# Reading the interface of a minibinder

A proline-rich loop, several neighboring helices and a stretch near the C terminus form the surface that this 74-residue minibinder covers. Its target is a bacterial protein of the carboxymuconolactone decarboxylase family.

Target sequence: MTPDELLEHGIRTRREVLGIDLPPPAAGTEAFFNAYADSVLRWCWGEVWNRPGLDRRSRSVATLAILVTLGKQEELRLHVQAALRNGLSAEEIREVVLHSTVYAGVPAGGSAFQTVLATLKDLGELSKEAS

Starting binder: HSPGEVARDERRLRAAMRAFERAADRGDVKAAYRAYQVISFISIKYEDTGPIPPLQEQMAKLTAEHQVELAFLN

Predicted structure:
């Protein structure tokens, strides 16, 4: 696959996984941004997310756990939506956050849980538990 | 999708459209993007993606006008 074909594949893969496009970068920042973005589109989206050794569902689990640990709340919100698209249930997403809390610590887990809860509510995907 | 779920999602969609409009009016690009995410998710769920292209275009204008960078989200 040529570099340009890998870039196009990355753009498609990102759209498939995230379900949303980003707006273009601010005017005057295109050259700076595109040096970064093209590398991410080729390597992250075109290469890594498409490797056969781990399915997209499992990659979403790993991604959620990393974002919980790093405290990246806007990316976490985006990847909650992605995880739902990749076949995780709201309950499974909750379990990923709880598990991540064990290894990342209560403050990181608590902040992530608030973001996940708010996101699932916004999307209408928060299940009511049976009584 | 049940009639109850459809009704709740329709209310949720309308609320998100209003939230988008208010965020755009005050220049809160991140809040506008969060609302756009909800609208996009519900639209795809019901295979009615007509609202997405106009909102994507408006998001591009908002980021340019307010010099707010969302392009690093991955």
């Amino acid at each position: 696959m040529t570099p340009d074909e890998l870039l196009e594949h990355g753009i498609r893969t990102r759209r498939e996984v995230l379900g949303i496009d980003l707006p273009p970068p601010a005017a005057g920042t295109e050259a700076f941004f595109n040096a970064y973005a093209d590398s991410v589109l080729r390597w992250c989206w075109g290469e890594v997310w498409n490797r056969p050794g781990l399915d997209r569902r499992s990659r979403s689990v790993a991604t959620l756990a990393i974002l919980v640990t790093l405290g990246k709340q806007e990316e976490l919100r985006l990847h909650v939506q992605a995880a739902l698209r990749n076949g995780l249930s709201a309950e499974e997403i909750r379990e990923v956050v709880l598990h991540s809390t064990v290894y990342a610590g209560v403050p990181a887990g608590g902040s992530a849980f608030q973001t996940v809860l708010a996101t699932l509510k916004d999307l209408g995907e928060l299940s009511k538990e049976a009584s | 999708h049940s009639p109850g779920e459809v009704a709740r999602d329709e209310r949720r969609l309308r609320a998100a459209m209003r939230a988008f409009e208010r965020a755009a009016d005050r220049g809160d690009v991140k809040a506008a993007y969060r609302a756009y995410q909800v609208i996009s998710f519900i639209s795809i769920k019901y295979e009615d993606t007509g609202p997405i292209p106009p909102l994507q275009e408006q998001m591009a204008k908002l980021t340019a006008e307010h010099q707010v960078e969302l392009a690093f989200l991955n």

Every structure and binding outcome here is computed, not measured. Each trial mutates the incumbent, the best design so far. Mutated residues belong to the binder, and their contact partners to the target. Mutations arrive in groups, so explanations are inferences.

## Trial 1

Problem: In the binder's tail, Glu69 hydrogen-bonds to the target's Ala26 backbone, Leu70 touches Pro23, and Phe72 rests against target Phe33 and Tyr36. What follows from Glu69Leu, Leu70Val and Phe72Lys?

Solution: Predicted affinity decreases sharply. The binder shifts, Val70 meets Ala26, and Leu69 and Lys72 find no stable partner. Charged lysine probably suits the aromatic patch poorly.

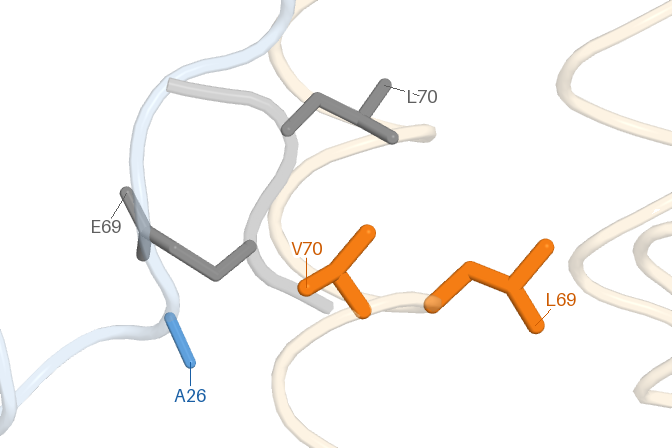
Glu69Leu and Leu70Val near Ala26, with old side chains gray (overlaid on the new pose), new ones orange and target residues blue. Only one of the repeated predictions is pictured each time, with dashes for its possible hydrogen bonds; some don't hold up in repeat predictions, and the text doesn't count them.

## Trial 2

Problem: Phe41, in helix 2, lies against target Gln81, Leu84, Leu123 and Glu125. In helix 3, Gln56 grazes Asp21 and Ala64 has no partner. How do Phe41Tyr, Gln56Arg and Ala64Ser fare?

Solution: They are expected to enhance affinity, and this design becomes the incumbent. Tyr41 keeps the ring's contacts and hydrogen-bonds to Glu125. Arg56 and Ser64 bond to the backbone of Leu22 and Ala27, respectively. Adding polar links while preserving packing likely helps.

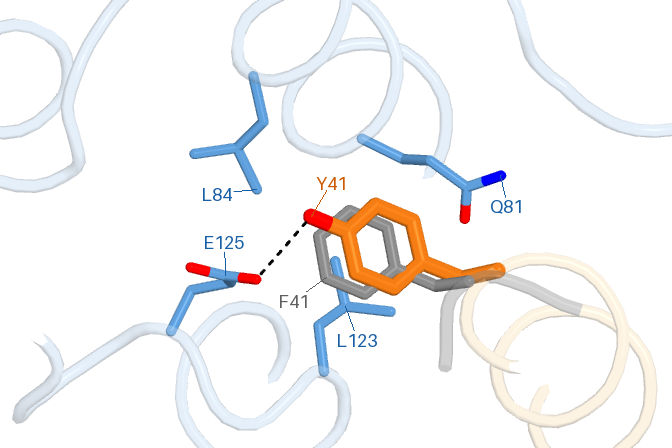
Phe41Tyr among target Gln81, Leu84, Leu123 and Glu125.

## Trial 3

Problem: Binder Tyr36 contacts target Ile20 and Asp21, while Glu5 makes no contact. Asn74, ending the tail, touches Val40 and hydrogen-bonds to Trp45 and, through backbone, His79. What do Glu5Ile, Tyr36Lys and Asn74Ile do?

Solution: The set is predicted to be harmful. Lys36 keeps both partners and Ile5 has none. Ile74 lacks a polar side chain for Trp45, a plausible cost, and binder Arg56 also loses its contacts.

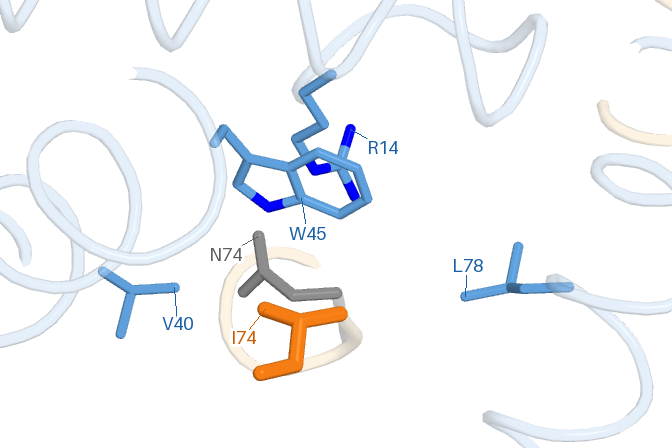
Asn74Ile near target Val40 and Trp45.

## Trial 4

Problem: Tyr41 covers the target's Leu84 and Leu123, Ala60 touches Pro24, Ser64 bonds to Ala27, and Asn74 to Trp45. What about Tyr41Gln, Ala60Gly, Ser64Ala and Asn74Gln?

Solution: A large drop in affinity is predicted. Gln74 keeps the old contacts and adds Arg14, but Gln41 leaves the leucines for Ile20 and Gln81, while Gly60 and Ala64 only brush the loop. Lost packing probably outweighs the gains.

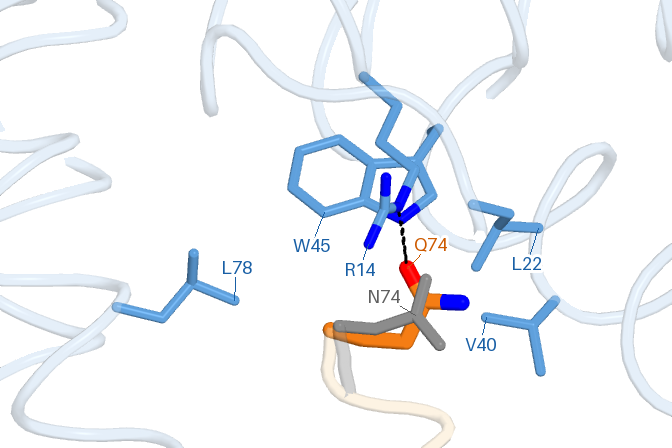
Asn74Gln near target Arg14, Val40 and Trp45.

## Trial 5

Problem: Binder Tyr36 lies against target Ile20, Val38 against Asp122, and Ser64 against Ala27. How does the design respond to Tyr36Asn, Val38Ser and Ser64Trp?

Solution: Its predicted affinity decreases steeply. The binder moves, Asn36 disengages, and Ser38 hardly reaches Asp122. Trp64 meets Ala26 and Thr29 without serine's hydrogen bond. Smaller polar residues on helix 2 may leave too little packing surface.

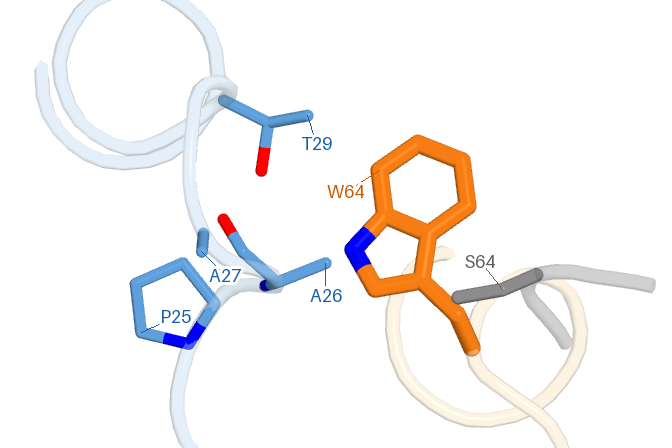
Ser64Trp beside target Ala26, Ala27 and Thr29.

## Trial 6

Problem: Arg12, in helix 1, touches target Leu123 and Gly124. Ser40 meets Ile20, Tyr41 covers the leucines, and Met59 skims Pro23. What comes of Arg12Glu, Ser40Asn, Tyr41Arg and Met59Phe?

Solution: Together they are expected to reduce affinity greatly. In a shifted pose, Asn40 bonds to Asp21 and Phe59 meets Pro23 and Pro24. However, Glu12 detaches and Arg41 retains only Gln81, suggesting that new loop contacts cannot replace those around Leu123.

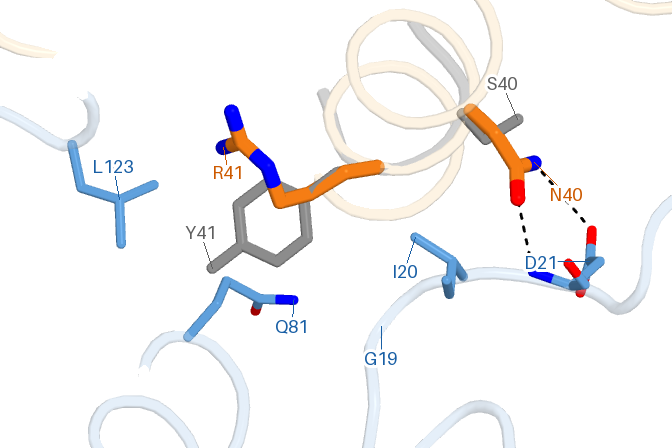
Tyr41Arg and Ser40Asn near target Asp21 and Gln81, with the old binder overlaid.

## Trial 7

Problem: Glu5 is unengaged, binder Tyr36 and Glu69 bond to the target loop's backbone, and Asn74 bonds to Trp45. What is the effect of Glu5Gln, Tyr36Asn, Glu69Leu and Asn74Gln?

Solution: Predicted affinity decreases. Gln74 preserves asparagine's contacts and Gln5 stays unengaged. Asn36 only grazes Ile20 and Leu69 lets go, so a looser hold on the loop is the likelier cause.

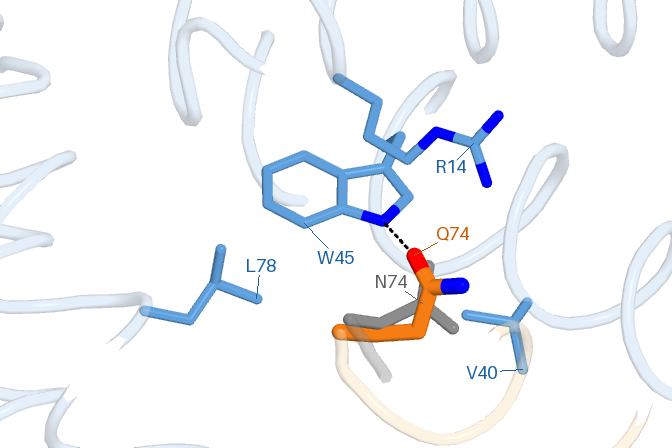
Asn74Gln beside target Val40 and Trp45.

## Trial 8

Problem: Pro54 has no partner, Thr63 brushes target Pro24 and Ala26, and Ser64 and Glu69 bond to the loop's backbone. Do Pro54Gly, Thr63Ala, Ser64Ala and Glu69Asp help or hurt?

Solution: This combination is predicted to be harmful. Ala64 touches Ala26, but the other three make no lasting contact. Alanine lacks serine's hydroxyl, and aspartate may be too short to stand in for glutamate.

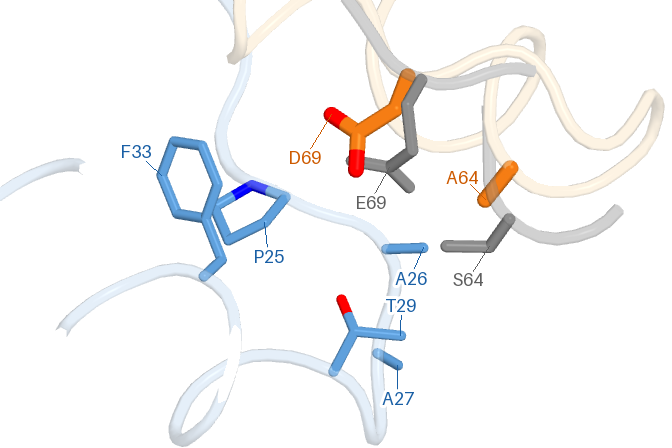
Glu69Asp and Ser64Ala near target Pro25, Ala26 and Ala27.

## Trial 9

Problem: Binder Tyr33 touches target Ile20 and Pro23, Tyr41 the leucines, Glu69 Pro25 and Ala26, and Phe72 the aromatic patch. How do Tyr33Glu, Tyr41Trp, Glu69Arg and Phe72Arg perform?

Solution: They are expected to reduce affinity severely. The binder repositions, and although Trp41 keeps tyrosine's neighbors, both new arginines disengage. Glu33 sits near target Glu74, probably trading nonpolar packing for repulsion.

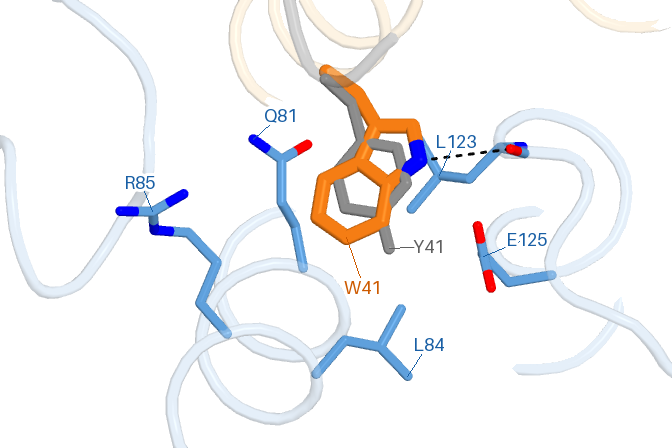
Tyr41Trp among target Gln81, Leu84, Leu123 and Glu125.

## Trial 10

Problem: Binder Tyr36 and Arg56 both contact target Asp21, Lys45 forms a salt bridge with Glu125, and Met59 skims Pro23. What follows from Tyr36Val, Lys45Tyr, Arg56Glu and Met59Ile?

Solution: Predicted affinity falls a long way. The binder settles differently, and of the four only Val36 holds a contact, with Ile20. Removing positive charges beside two acidic target residues is a likely cause.

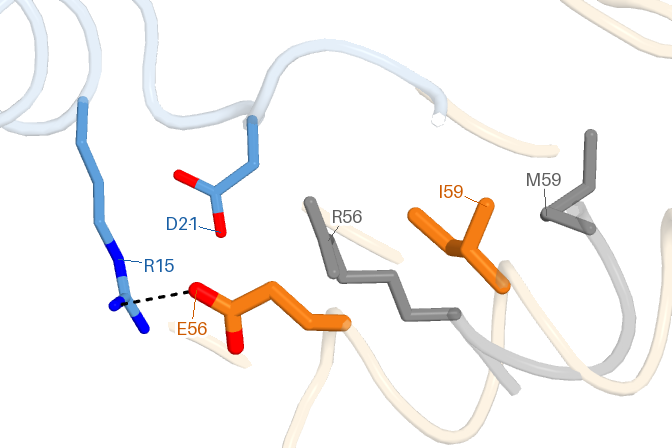
Arg56Glu and Met59Ile near target Arg15 and Asp21, with the old binder overlaid.

## Trial 11

Problem: Arg34 pairs with target Glu74 and contacts Arg77 despite their like charges. Ser64 bonds to Ala27, and Asn74 to Trp45. What do Arg34Ile, Ser64Lys and Asn74Ser bring?

Solution: Lower affinity is expected. Ile34 and Lys64 still touch Arg77 and Ala27, but without hydrogen bonds, and Ser74 keeps only the backbone link to His79. Binder Lys30 takes over the salt bridge, apparently without making up for these losses.

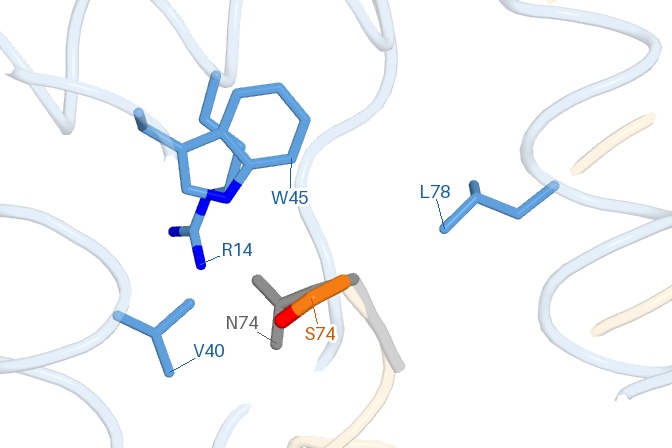
Asn74Ser near target Val40 and Trp45.

## Trial 12

Problem: Arg12 and Val38 lie against the target's Asp122 to Gly124 stretch, and Ser64 bonds to Ala27. What happens with Arg12Ala, Val38Glu and Ser64Glu?

Solution: The mutations are predicted to be very harmful. The binder cannot be placed reliably, so its contacts offer no explanation. Repulsion between Glu38 and target Asp122 is only a possibility.

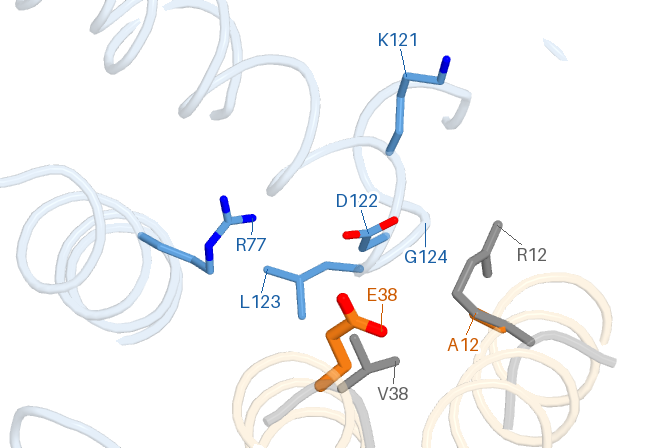
Val38Glu and Arg12Ala near target Asp122, Leu123 and Gly124.

## Trial 13

Problem: Arg12 touches target Leu123 and Gly124, binder Tyr33 meets Ile20 and Pro23, and Glu69 bonds to Ala26. How do Arg12Gln, Tyr33Leu and Glu69Ile compare?

Solution: Predicted affinity decreases markedly. The binder is displaced, Gln12 makes only glancing contact, and Leu33 and Ile69 lose the loop. Nonpolar character alone seems insufficient without tyrosine's reach or glutamate's hydrogen bond.

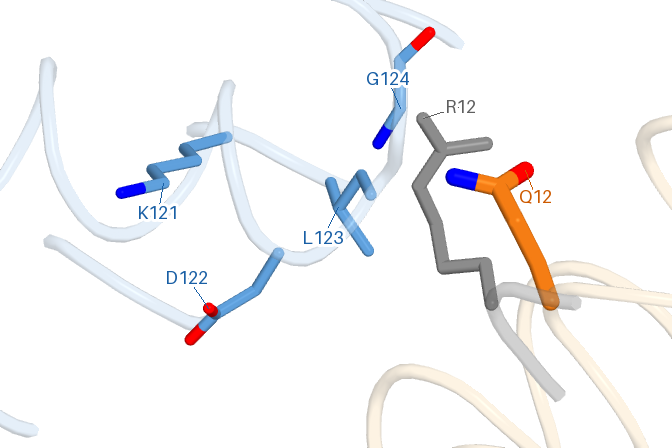
Arg12Gln beside target Asp122, Leu123 and Gly124.

## Trial 14

Problem: Arg34 pairs with target Glu74, Gln37 hydrogen-bonds to Arg77 and Gln81, Met59 skims Pro23, and Ala71 touches Pro25. What results from Arg34Glu, Gln37His, Met59Ala and Ala71Ile?

Solution: The group is expected to reduce affinity. In an altered pose, Glu34 keeps only Arg77 and His37 only Ile20, while Ala59 is free and Ile71 grazes Pro23. The broken polar network on helix 2 probably contributes.

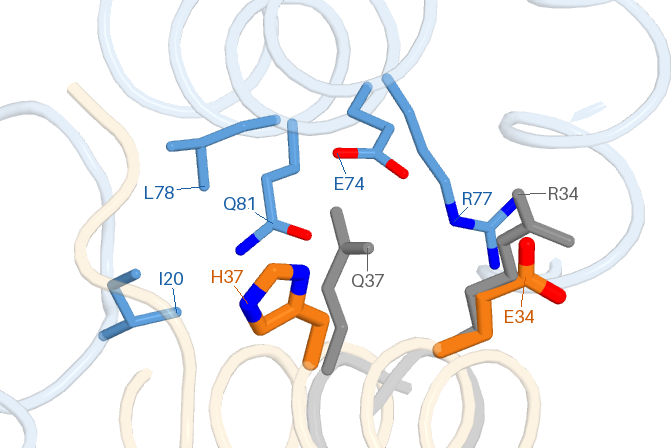
Gln37His and Arg34Glu near target Ile20, Glu74, Arg77 and Gln81.

## Trial 15

Problem: Tyr41 covers the target's leucines, Arg56 holds Asp21 and Leu22, and Asn74 bonds to Trp45. How do Tyr41Gln, Arg56Gln and Asn74Gln fare?

Solution: They are predicted to be strongly harmful. Gln74 adds a bond to Arg14, but Gln41 touches only Gln81 and Gln56 just brushes the loop. Glutamine likely replaces neither the ring nor the long, charged side chain.

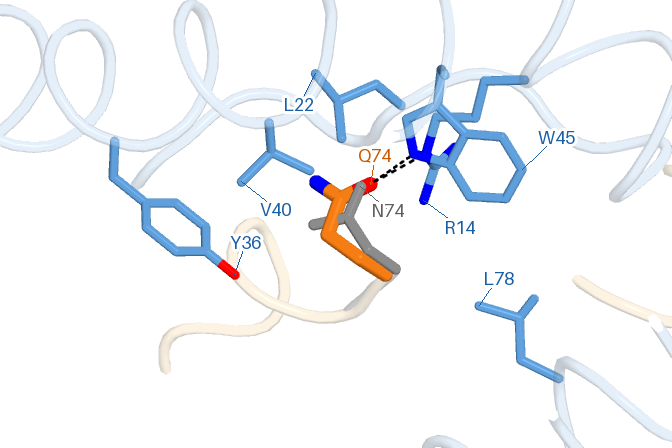
Asn74Gln near target Arg14, Val40 and Trp45.

## Trial 16

Problem: Arg8 has no partner, Gln37 bonds to target Arg77 and Gln81, and Tyr41 spans Gln81, Leu84, Leu123 and Glu125. What do Arg8Ile, Gln37Tyr and Tyr41Val do?

Solution: A steep decrease in affinity is predicted. Ile8 stays free. Tyr37 reaches Leu123 but keeps only the hydrogen bond to Arg77's backbone, and Val41 loses Leu84 and Glu125. A ring at 37 seems no substitute for one at 41.

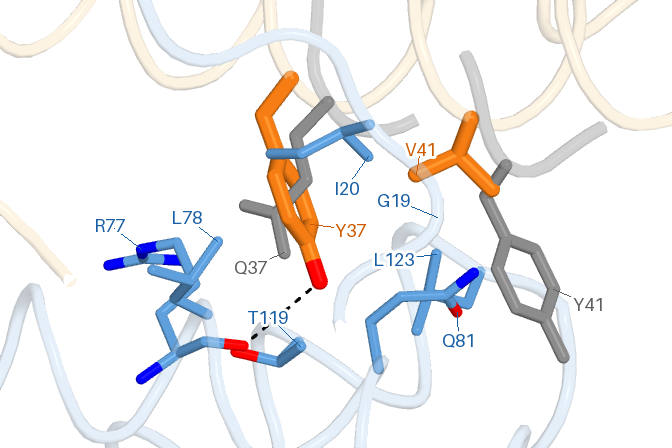
Gln37Tyr and Tyr41Val near target Ile20, Arg77, Gln81 and Leu123.

## Trial 17

Problem: Ile44 touches target Gly19, Ile52 has no partner, Thr63 brushes Pro24 and Ala26, and Ala71 meets Pro25. What comes of Ile44Gln, Ile52Leu, Thr63Val and Ala71Gly?

Solution: Predicted affinity increases, making this the incumbent. Gln44 hydrogen-bonds to Arg85 and the Gly19 backbone, Val63 settles against Ala26, Leu52 stays free, and Gly71 makes only light contact. Binder Arg56 gains a salt bridge with Asp21, while Gln67 and Glu69 add bonds to Ala27 and Thr29. The extra polar links plausibly explain the gain.

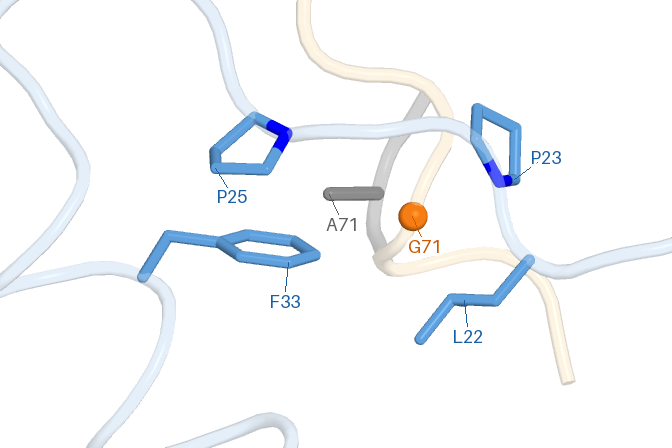
Ala71Gly near target Leu22, Pro23, Pro25 and Phe33.

## What the target wants

The best design comes from trial 17 and also carries the mutations of trial 2. Its interface is confidently modelled, and its predicted affinity is far above that of the start.

Final binder: HSPGEVARDERRLRAAMRAFERAADRGDVKAAYRAYQVISYISQKYEDTGPLPPLREQMAKLVSEHQVELGFLN

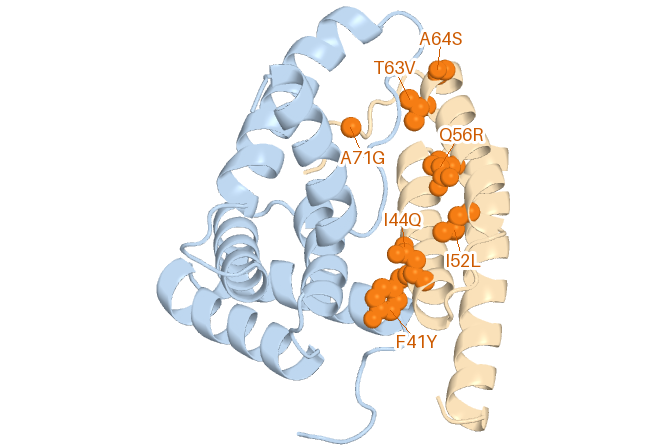
The final complex, with the target pale blue, the binder pale orange and side chains that differ from the start as orange spheres.

No mutation is tested alone, but the predictions favor aromatic side chains on nonpolar patches: binder Tyr41 against Leu84 and Leu123, binder Tyr33 and Tyr36 against Ile20, and Phe72 against target Phe33 and Tyr36. Arg12 and Val38 cover the stretch around Leu123, with small Ala60 and Val63 along the loop.

They also favor positive charges at binder positions 34 and 56, facing Glu74 and Asp21, and hydrogen-bonding side chains at Gln44, Ser64, Glu69 and Asn74, facing Arg85, Ala27, Ala26 and Trp45.

The predictions argue against removing the ring at 41, placing charges at 33 or 72, adding acids near acidic target residues, and replacing Glu69, whose every tested substitute loses the target.